# A nanobody against ribosomal protein bL21

The nanobody covers a patch of strands and loops on large ribosomal subunit protein bL21 from Planctomycetota. The strands mix aliphatic side chains with polar ones, while the loops carry glycines, a proline, a methionine and several charged residues.

Target sequence: MYAIITDGGKQYKVEEGQQLAIDYRGLKEGESLTFDRVLAVGSGDKVTLGAPMVDGASVSAEVVATTQGKKIDVMKMRRRKNSRIKNGHRALFTTIKISGIKS

Starting nanobody: ELQLVESGGGLVQAGGSLTVSCAASGFTFSEYVMGWSRQAPGKERELVAMILTIGLGLYADTVEGRFTISRDNAKNTLYLQMNSLKPEDTAMYYCVAADVSPKSRDPRGRAYWGQGTQVTVSG

Predicted structure:
């Protein structure tokens, strides 16, 4: 069983027990989230599509950590750049674990 | 002003194929989740296909394997290719644009509908 949720203008396919990174939220480890903007729910070969949202559907999750994405050098195309600029800019993500899908 | 204009409907024999299209304007097409809904006389509307901003298509069980949704972001056009048509596919087909933005005034999202194009499948 999976759900398609929308958050921060992005769509995610999620399953119970899955861990995934979403945009940073400033939440503490162990805090709960609920995603009530569910576009679709799939179970086996069946798919329930929303119009645009599936009424009564939600996804529960728990914050696992704040993580840094892969370090992105603004000059990461090194074969085409004069210099490598080291900077502390890493995108922050909130890592969550999906605890349940209510449909 | 957001506008959705469907075209390509018509009469087709059972087992045949038809492509309907939707010309969209007044919004950033590539940032919207798009879909096709249909309504037969005396029945509730049914969303038969949805295409995400990343291009993933999702289908209702009633049309899975027969219909293909696609989008051309360069032309602001949504398509539905319908194959192996059945008389029960006869309906008014509506283009649907979903504003699922986090800044939407409607926390459940808002759907915008075209005027529809009629598809009639004769047995």
């Amino acid at each position: 069983m999976y759900a398609i949720i929308t958050d921060g203008g992005k769509q995610y396919k999620v399953e119970e027990g899955q861990q995934l990174a979403i945009d940073y939220r400033g939440l503490k480890e162990g805090e709960s989230l609920t995603f009530d903007r569910v576009l679709a729910v799939g179970s086996g070969d069946k798919v329930t599509l929303g119009a645009p949202m599936v009424d009564g559907a939600s996804v529960s999750a728990e914050v696992v950590a704040t993580t840094q994405g892969k370090k992105i050098d603004v000059m990461k195309m090194r074969r085409r750049k004069n210099s490598r600029i080291k900077n502390g800019h890493r995108a922050l993500f909130t890592t969550i674990k999906i605890s349940g899908i209510k449909s | 002003e957001l506008q959705l204009v469907e075209s390509g409907g018509g009469l087709v024999q059972a087992g045949g194929s038809l492509t309907v299209s939707c010309a969209a304007s007044g919004f950033t097409f590539s940032e919207y989740v798009m879909g096709w809904s249909r309504q037969a006389p005396g029945k509730e509307r049914e969303l038969v296909a949805m295409i995400l901003t990343i291009g993933l298509g999702l289908y209702a069980d009633t049309v899975e394997g027969r219909f293909t949704i696609s989008r051309d972001n360069a032309k602001n056009t949504l398509y539905l290719q319908m194959n192996s048509l059945k008389p029960e596919d006869t309906a008014m087909y509506y283009c649907v644009a979903a504003d699922v933005s986090p800044k939407s005034r409607d926390p459940r999202g808002r759907a915008y509908w075209g005027q529809g194009t009629q598809v009639t499948v004769s047995g």

All structures and changes in binding here are computed, not measured in a laboratory. Numbering runs sequentially along each chain, without an antibody scheme. Target residues are marked as such, and all others belong to the binder. Each step makes one mutation in the best design so far and is compared with that design.

## 1. p.Val33Thr

What does a hydroxyl do at this CDR1 position? Predicted affinity stays about level, so valine remains. Val33 only grazes target Gln11 and Leu39, whereas threonine hydrogen-bonds to that glutamine. Arg108 also gains a hydrogen bond to the backbone of target Asp36, but Ala98 loses its packing against target Pro52. These changes may cancel.

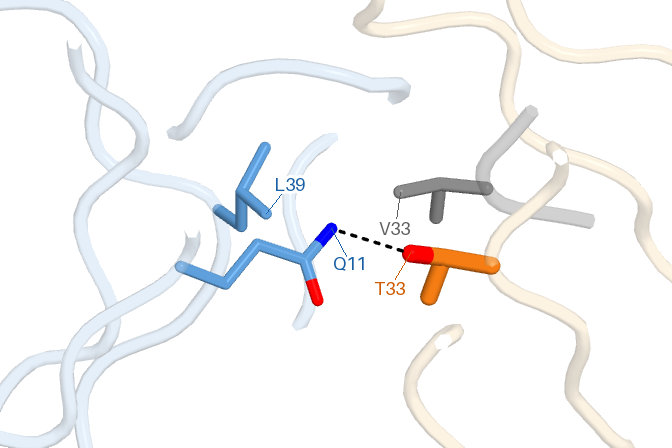
Close-up of p.Val33Thr, with the old side chain gray, the new one orange, and target Gln11 and Leu39 blue. These views use one predicted model apiece and draw its polar contacts as dashes; the description keeps to bonds found in a majority of the models.

## 2. p.Arg108Lys

Can lysine stand in for arginine in CDR3? Here predicted affinity hardly moves, and arginine stays. Arg108 forms a salt bridge with target Asp55, while lysine merely brushes target Pro52 and Met53. The contacts do not explain why losing the bridge is tolerated.

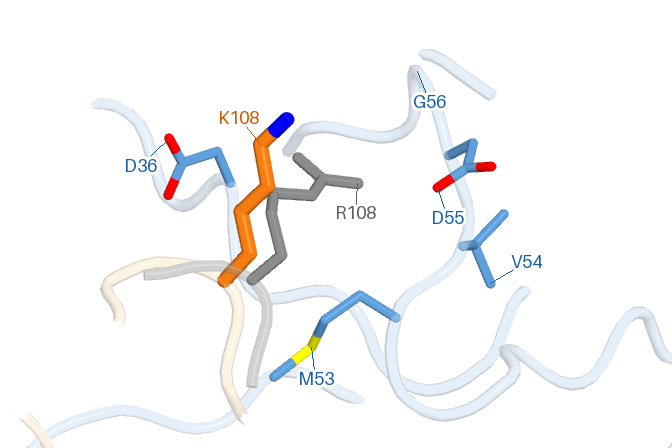
The p.Arg108Lys mutation beside target Asp36, Met53 and Asp55.

## 3. p.Tyr59Phe

Does the hydroxyl of this CDR2 tyrosine matter? Removing it leaves predicted affinity essentially unchanged, and Tyr59 is retained. Either ring only skims target Val47 and Leu49, which suggests a marginal role at the interface.

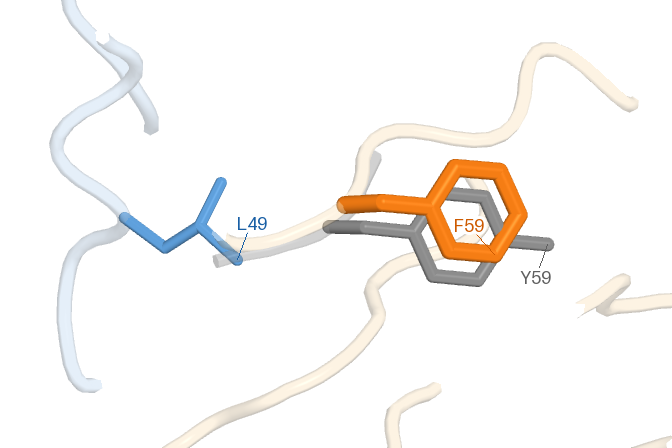
The p.Tyr59Phe mutation beside target Leu49.

## 4. p.Asp106Ser

What happens when CDR3 gives up a negative charge? Predicted affinity holds steady, and the mutation is set aside. Neither aspartate nor serine makes a lasting contact with the target, so there is probably little to gain or lose.

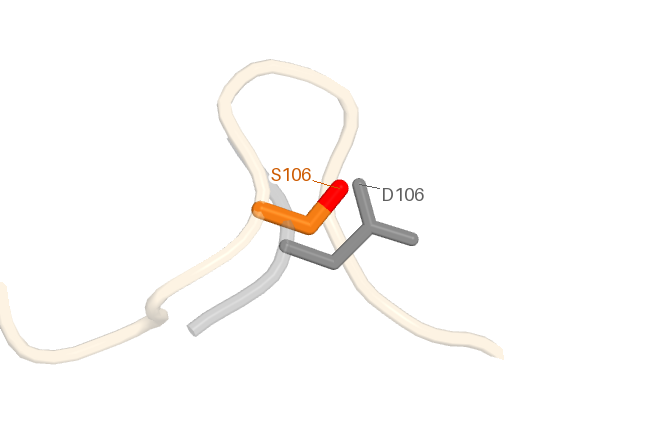
The p.Asp106Ser mutation, with no target residue near enough to draw.

## 5. p.Leu58Val

How does a shorter aliphatic side chain fare in CDR2? Predicted affinity rises, making this the best design so far. Leucine rests only lightly against target Tyr2, Ile4, Ala40 and Leu49, whereas valine nestles against target Ile4 and Leu49. Its compact, branched shape may fit these hydrophobic strand residues better. Arg108 also gains a hydrogen bond to the backbone of target Asp36, though that bond appears in step 1 without a net benefit.

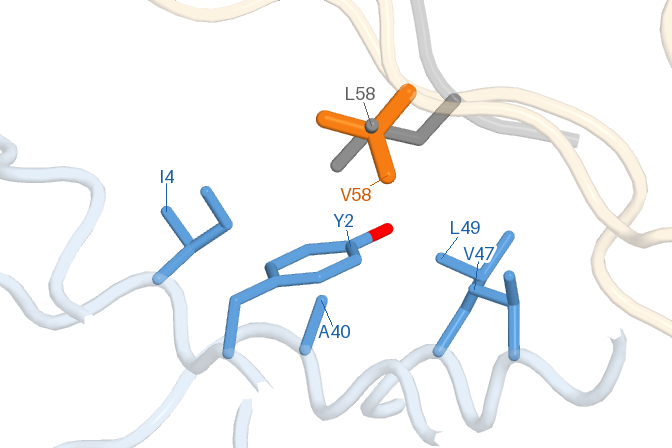
The p.Leu58Val mutation among target Tyr2, Ile4, Ala40 and Leu49.

## 6. p.Pro102Glu

What if a rigid CDR3 proline becomes a flexible, charged glutamate? There is no clear shift in predicted affinity, so proline stays. Its ring lies against target Gly8 and Gly9, while glutamate hydrogen-bonds to the backbone of target Gly8. This loop seems to accept either kind of contact.

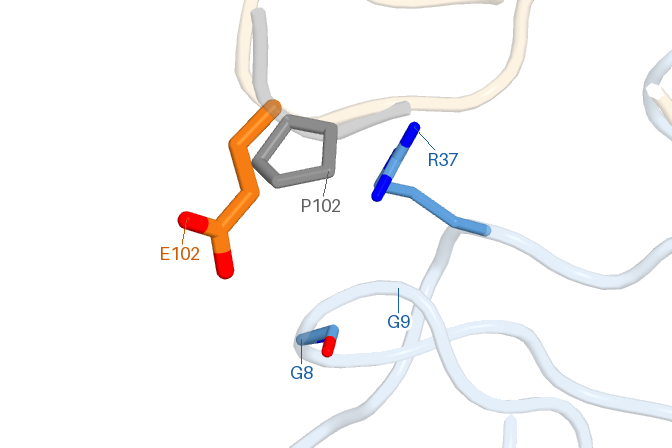
The p.Pro102Glu mutation near target Gly8, Gly9 and Arg37.

## 7. p.Val100Lys

And if a CDR3 valine becomes lysine? Predicted affinity falls, and valine is kept. Val100 sits against target Thr6, Pro52 and Met53 and makes a backbone hydrogen bond to target Arg37. The lysine variant cannot be placed reliably on the target, so its contacts are unknown. A long, charged side chain plausibly suits this largely nonpolar spot poorly.

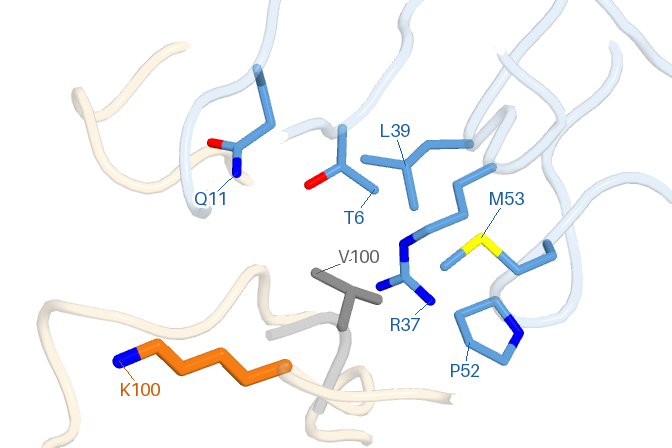
The p.Val100Lys mutation with target Thr6, Arg37, Pro52 and Met53.

## 8. p.Leu52Tyr

What does an aromatic ring do in place of this CDR2 leucine? Predicted affinity rises sharply, and Tyr52 joins Val58 in the best design so far. Leucine contacts target Ile4 and Gln11, whereas tyrosine lies against target Ile4 and Leu39.

The neighbours adjust too. Leu47 gains packing against target Gly50 and Ala51, and Thr53 against target Gln11, while Met50 gives up target Leu39. The broad ring probably covers the hydrophobic strand surface more fully and helps seat the residues around it.

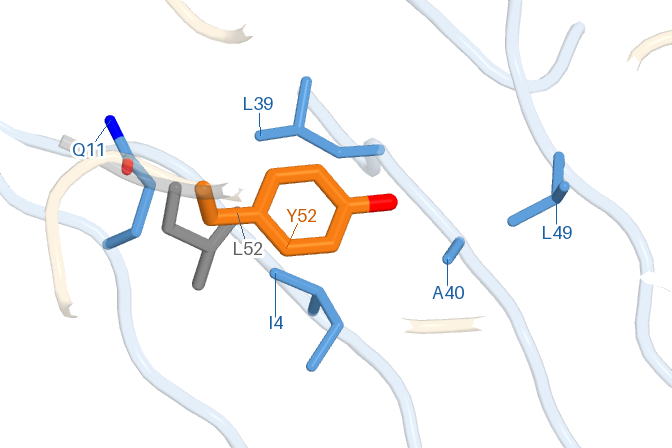
The p.Leu52Tyr mutation among target Ile4, Gln11 and Leu39.

## 9. p.Leu56Phe

What about a ring farther along CDR2? Predicted affinity is about the same, and leucine remains. Phenylalanine keeps leucine's contacts with target Ile4 and Lys13 and adds target Tyr2, while Val58 picks up target Ala40. Extra contact alone evidently does not guarantee stronger predicted binding.

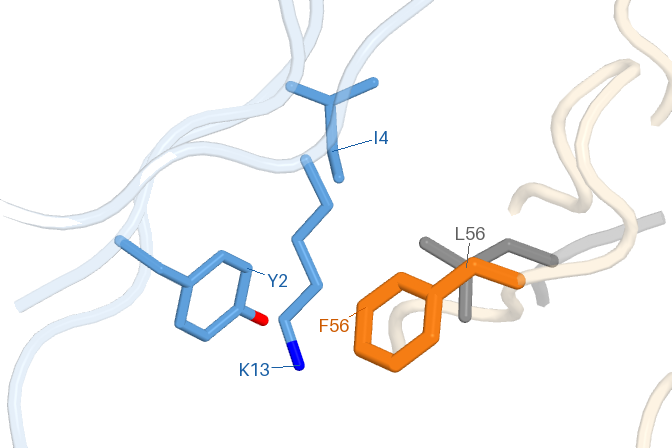
The p.Leu56Phe mutation beside target Tyr2, Ile4 and Lys13.

## 10. p.Arg108Lys

How does lysine fare at this CDR3 position with Tyr52 and Val58 present? This time predicted affinity falls, so arginine stays. Arg108 now hydrogen-bonds to the backbone of target Asp36, leans on target Met53 and forms a salt bridge with target Asp55. Lysine preserves only the bridge, while Tyr52 gains contact with target Gln11. Arginine does more here than in step 2, which may explain why the same mutation now has a cost.

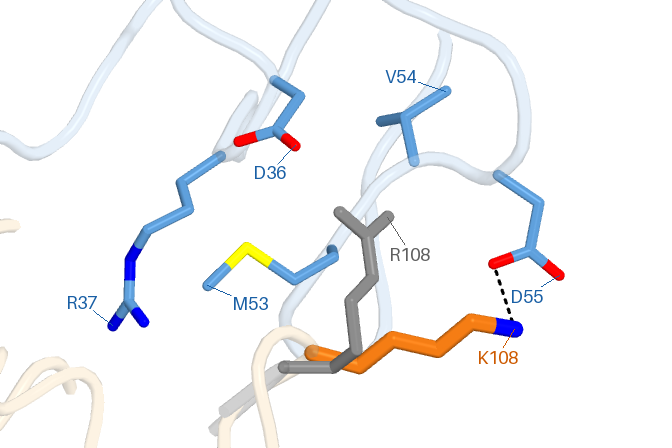
The p.Arg108Lys mutation near target Asp36, Arg37, Met53 and Asp55.

## 11. p.Met50Thr

Can a small polar residue replace this CDR2 methionine? Predicted affinity falls steeply, and Met50 is retained. Methionine presses against target Leu49, which threonine scarcely reaches. Leu47 also loses target Gly50, although Tyr52 gains target Gln11. The likely problem is a gap in the hydrophobic packing.

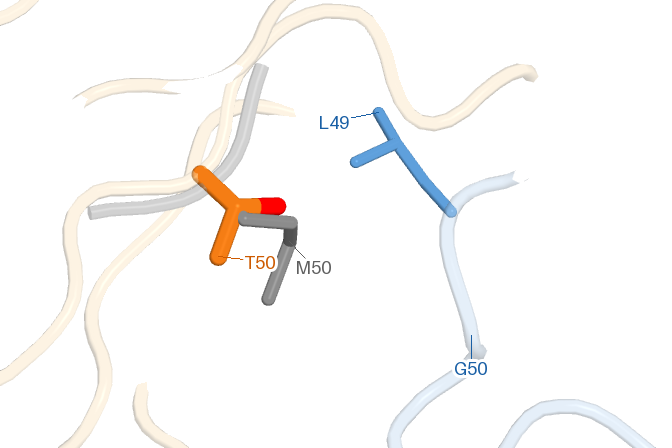
The p.Met50Thr mutation beside target Leu49 and Gly50.

## 12. p.Arg108Tyr

What does tyrosine offer at position 108? It brings a large fall in predicted affinity and is dropped. Tyrosine hydrogen-bonds to target Asp36 and lies against target Asp36 and Arg37, but lacks arginine's salt bridge to target Asp55 and its contact with target Met53. Packing against target Gln11 also passes from Thr53 to Tyr52. A neutral ring seems a poor substitute for a cation beside these aspartates.

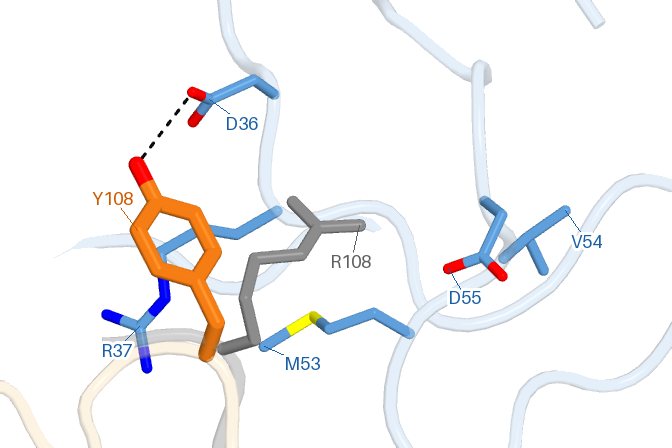
The p.Arg108Tyr mutation with target Asp36, Arg37, Met53 and Asp55.

## 13. p.Arg108Gln

Does glutamine, flexible and polar, suit the same position? Predicted affinity again falls a long way, and arginine remains. Glutamine only grazes target Arg37, Pro52 and Met53, reproducing none of arginine's bonds, while Tyr52 gains target Gln11. Glutamine probably lacks both the reach and the charge for this site.

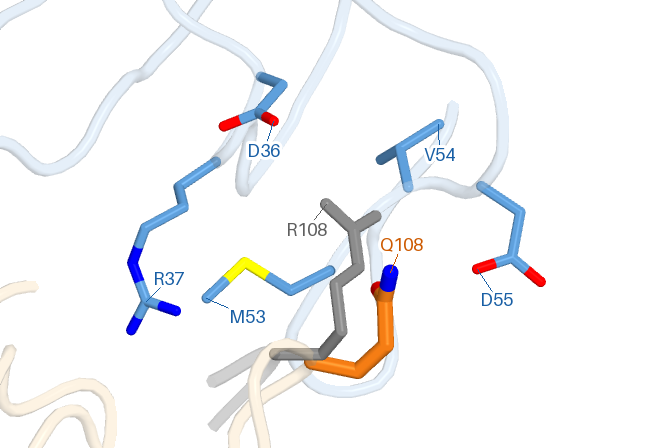
The p.Arg108Gln mutation near target Asp36, Arg37, Met53 and Asp55.

## 14. p.Val100Lys

Does having Tyr52 change the answer for lysine at position 100? Predicted affinity falls here too, now heavily, so valine stays. Valine's packing against target Thr6, Pro52 and Met53 and its backbone bond to target Arg37 give way to a complex too uncertain to interpret. A mismatch in size and charge remains a reasonable guess.

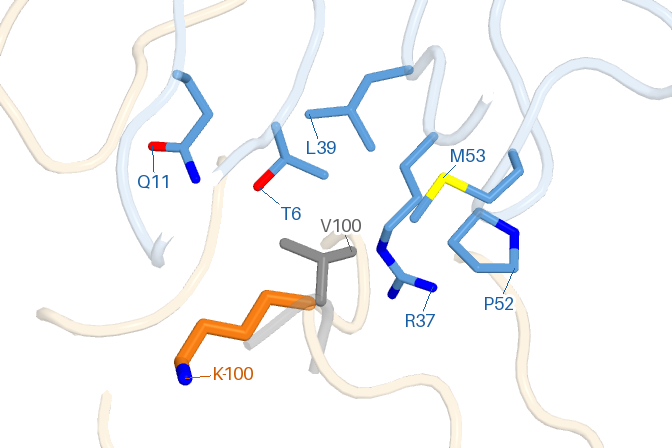
The p.Val100Lys mutation among target Thr6, Arg37, Pro52 and Met53.

## 15. p.Arg110Phe

What if another CDR3 arginine becomes phenylalanine? The result is a steep fall in predicted affinity, and Arg110 is kept. Arginine hardly meets target Pro52, whereas the ring settles against target Ala51, and Ser101 gains a backbone hydrogen bond to target Arg37.

However, Pro107 loses its own backbone bond to that residue, Arg108 loses its salt bridge with target Asp55, and Leu47 loses target Gly50. Arg110 may help shape CDR3, or the new ring may pull the loop out of position.

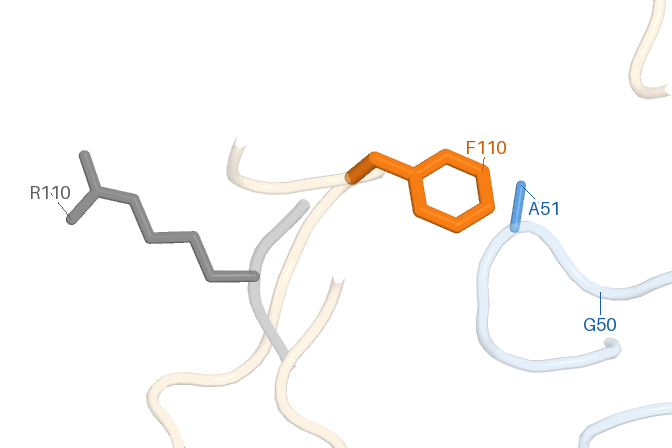
The p.Arg110Phe mutation near target Gly50 and Ala51, with the old binder laid onto the new pose.

## 16. p.Ala98Met

How does a long, flexible side chain compare with alanine in CDR3? Predicted affinity rises, and Met98 is carried forward with Tyr52 and Val58. Alanine contacts target Pro52, while methionine spans target Ala51 and Pro52. The wider nonpolar coverage apparently outweighs the packing lost between Leu47 and target Gly50, Val100 and target Thr6, and Pro102 and target Gly8.

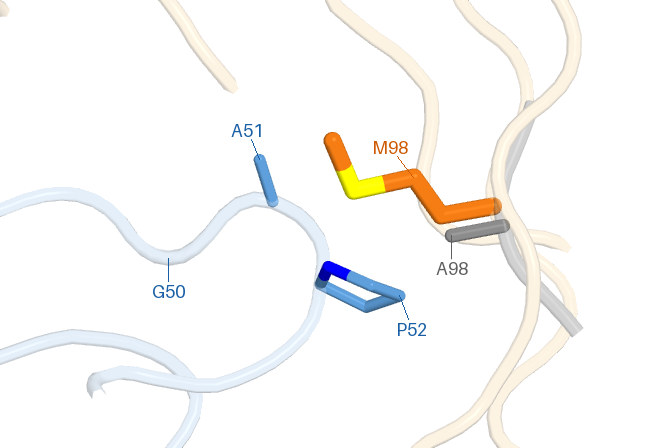
The p.Ala98Met mutation beside target Gly50, Ala51 and Pro52.

## 17. p.Arg108Phe

Can a purely hydrophobic ring serve at position 108? Predicted affinity falls sharply, leaving arginine in place. Phenylalanine keeps the contact with target Met53, and Tyr52 gains target Gln11, but the bonds to target Asp36 and Asp55 disappear. Alongside lysine, tyrosine and glutamine, this suggests that the site favors arginine's combination of charge, reach and hydrogen bonding.

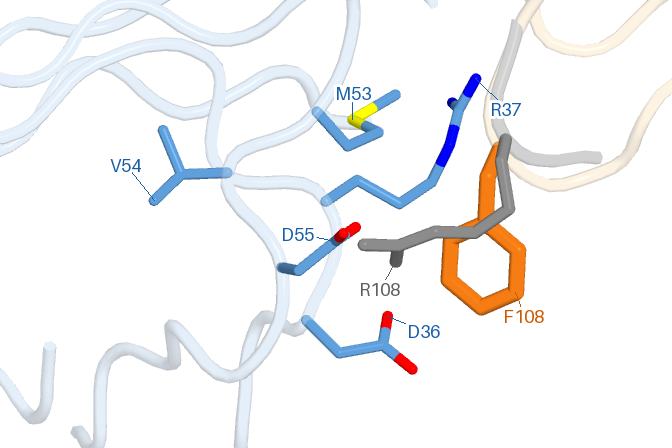
The p.Arg108Phe mutation with target Asp36, Met53 and Asp55.

## 18. p.Tyr52Val

What happens when compact valine takes position 52 in CDR2? Predicted affinity falls, and tyrosine is retained. Valine contacts target Gln11 in place of target Ile4 and Leu39. Met50 shifts from target Leu49 to target Leu39, Leu47 loses target Ala51, and Thr53 loses its packing against target Gln11. Val58 and Val100 regain target Ile4 and Thr6, respectively, apparently without making up the difference. Like leucine, valine seems to fill this site less well than the ring.

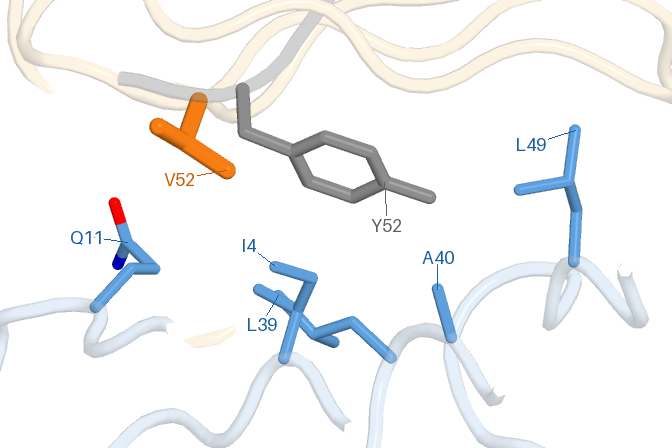
The p.Tyr52Val mutation among target Ile4, Gln11, Leu39 and Leu49.

## The resulting design

The best design overall is p.Leu52Tyr/p.Leu58Val/p.Ala98Met. Its predicted affinity is far above that of the starting nanobody, and its interface is modelled with confidence.

Final sequence: ELQLVESGGGLVQAGGSLTVSCAASGFTFSEYVMGWSRQAPGKERELVAMIYTIGLGVYADTVEGRFTISRDNAKNTLYLQMNSLKPEDTAMYYCVAMDVSPKSRDPRGRAYWGQGTQVTVSG

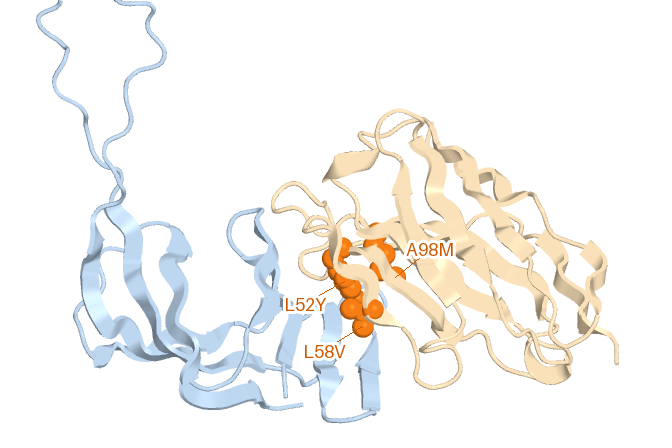
The whole final complex, with the target pale blue, the binder pale orange, and side chains that differ from the start as orange spheres.

## What does this target want from a binder?

Over the strands, the predictions favor well-fitted hydrophobic side chains: aromatic Tyr52 against target Ile4 and Leu39, with long Met50 and compact Val58 against target Leu49. Framework Leu47 adds packing, and Thr53 hydrogen-bonds to target Gln11, though neither is varied here.

Over the loops, they favor nonpolar Met98 and Val100 along target Ala51, Pro52 and Met53. Backbone hydrogen bonds from Val100 and Pro107 hold target Arg37, while position 108 is best served by arginine, which links the backbone of target Asp36 to the charge of target Asp55.

The predictions argue against lysine at position 100, threonine at 50, smaller aliphatic residues at 52, phenylalanine at 110, and replacing Arg108 once it is fully engaged. Binder positions 33, 56, 59, 102 and 106 tolerate the mutations tried without a clear gain. Overall, they favor filling the nonpolar surface while keeping the polar bonds of CDR3 intact.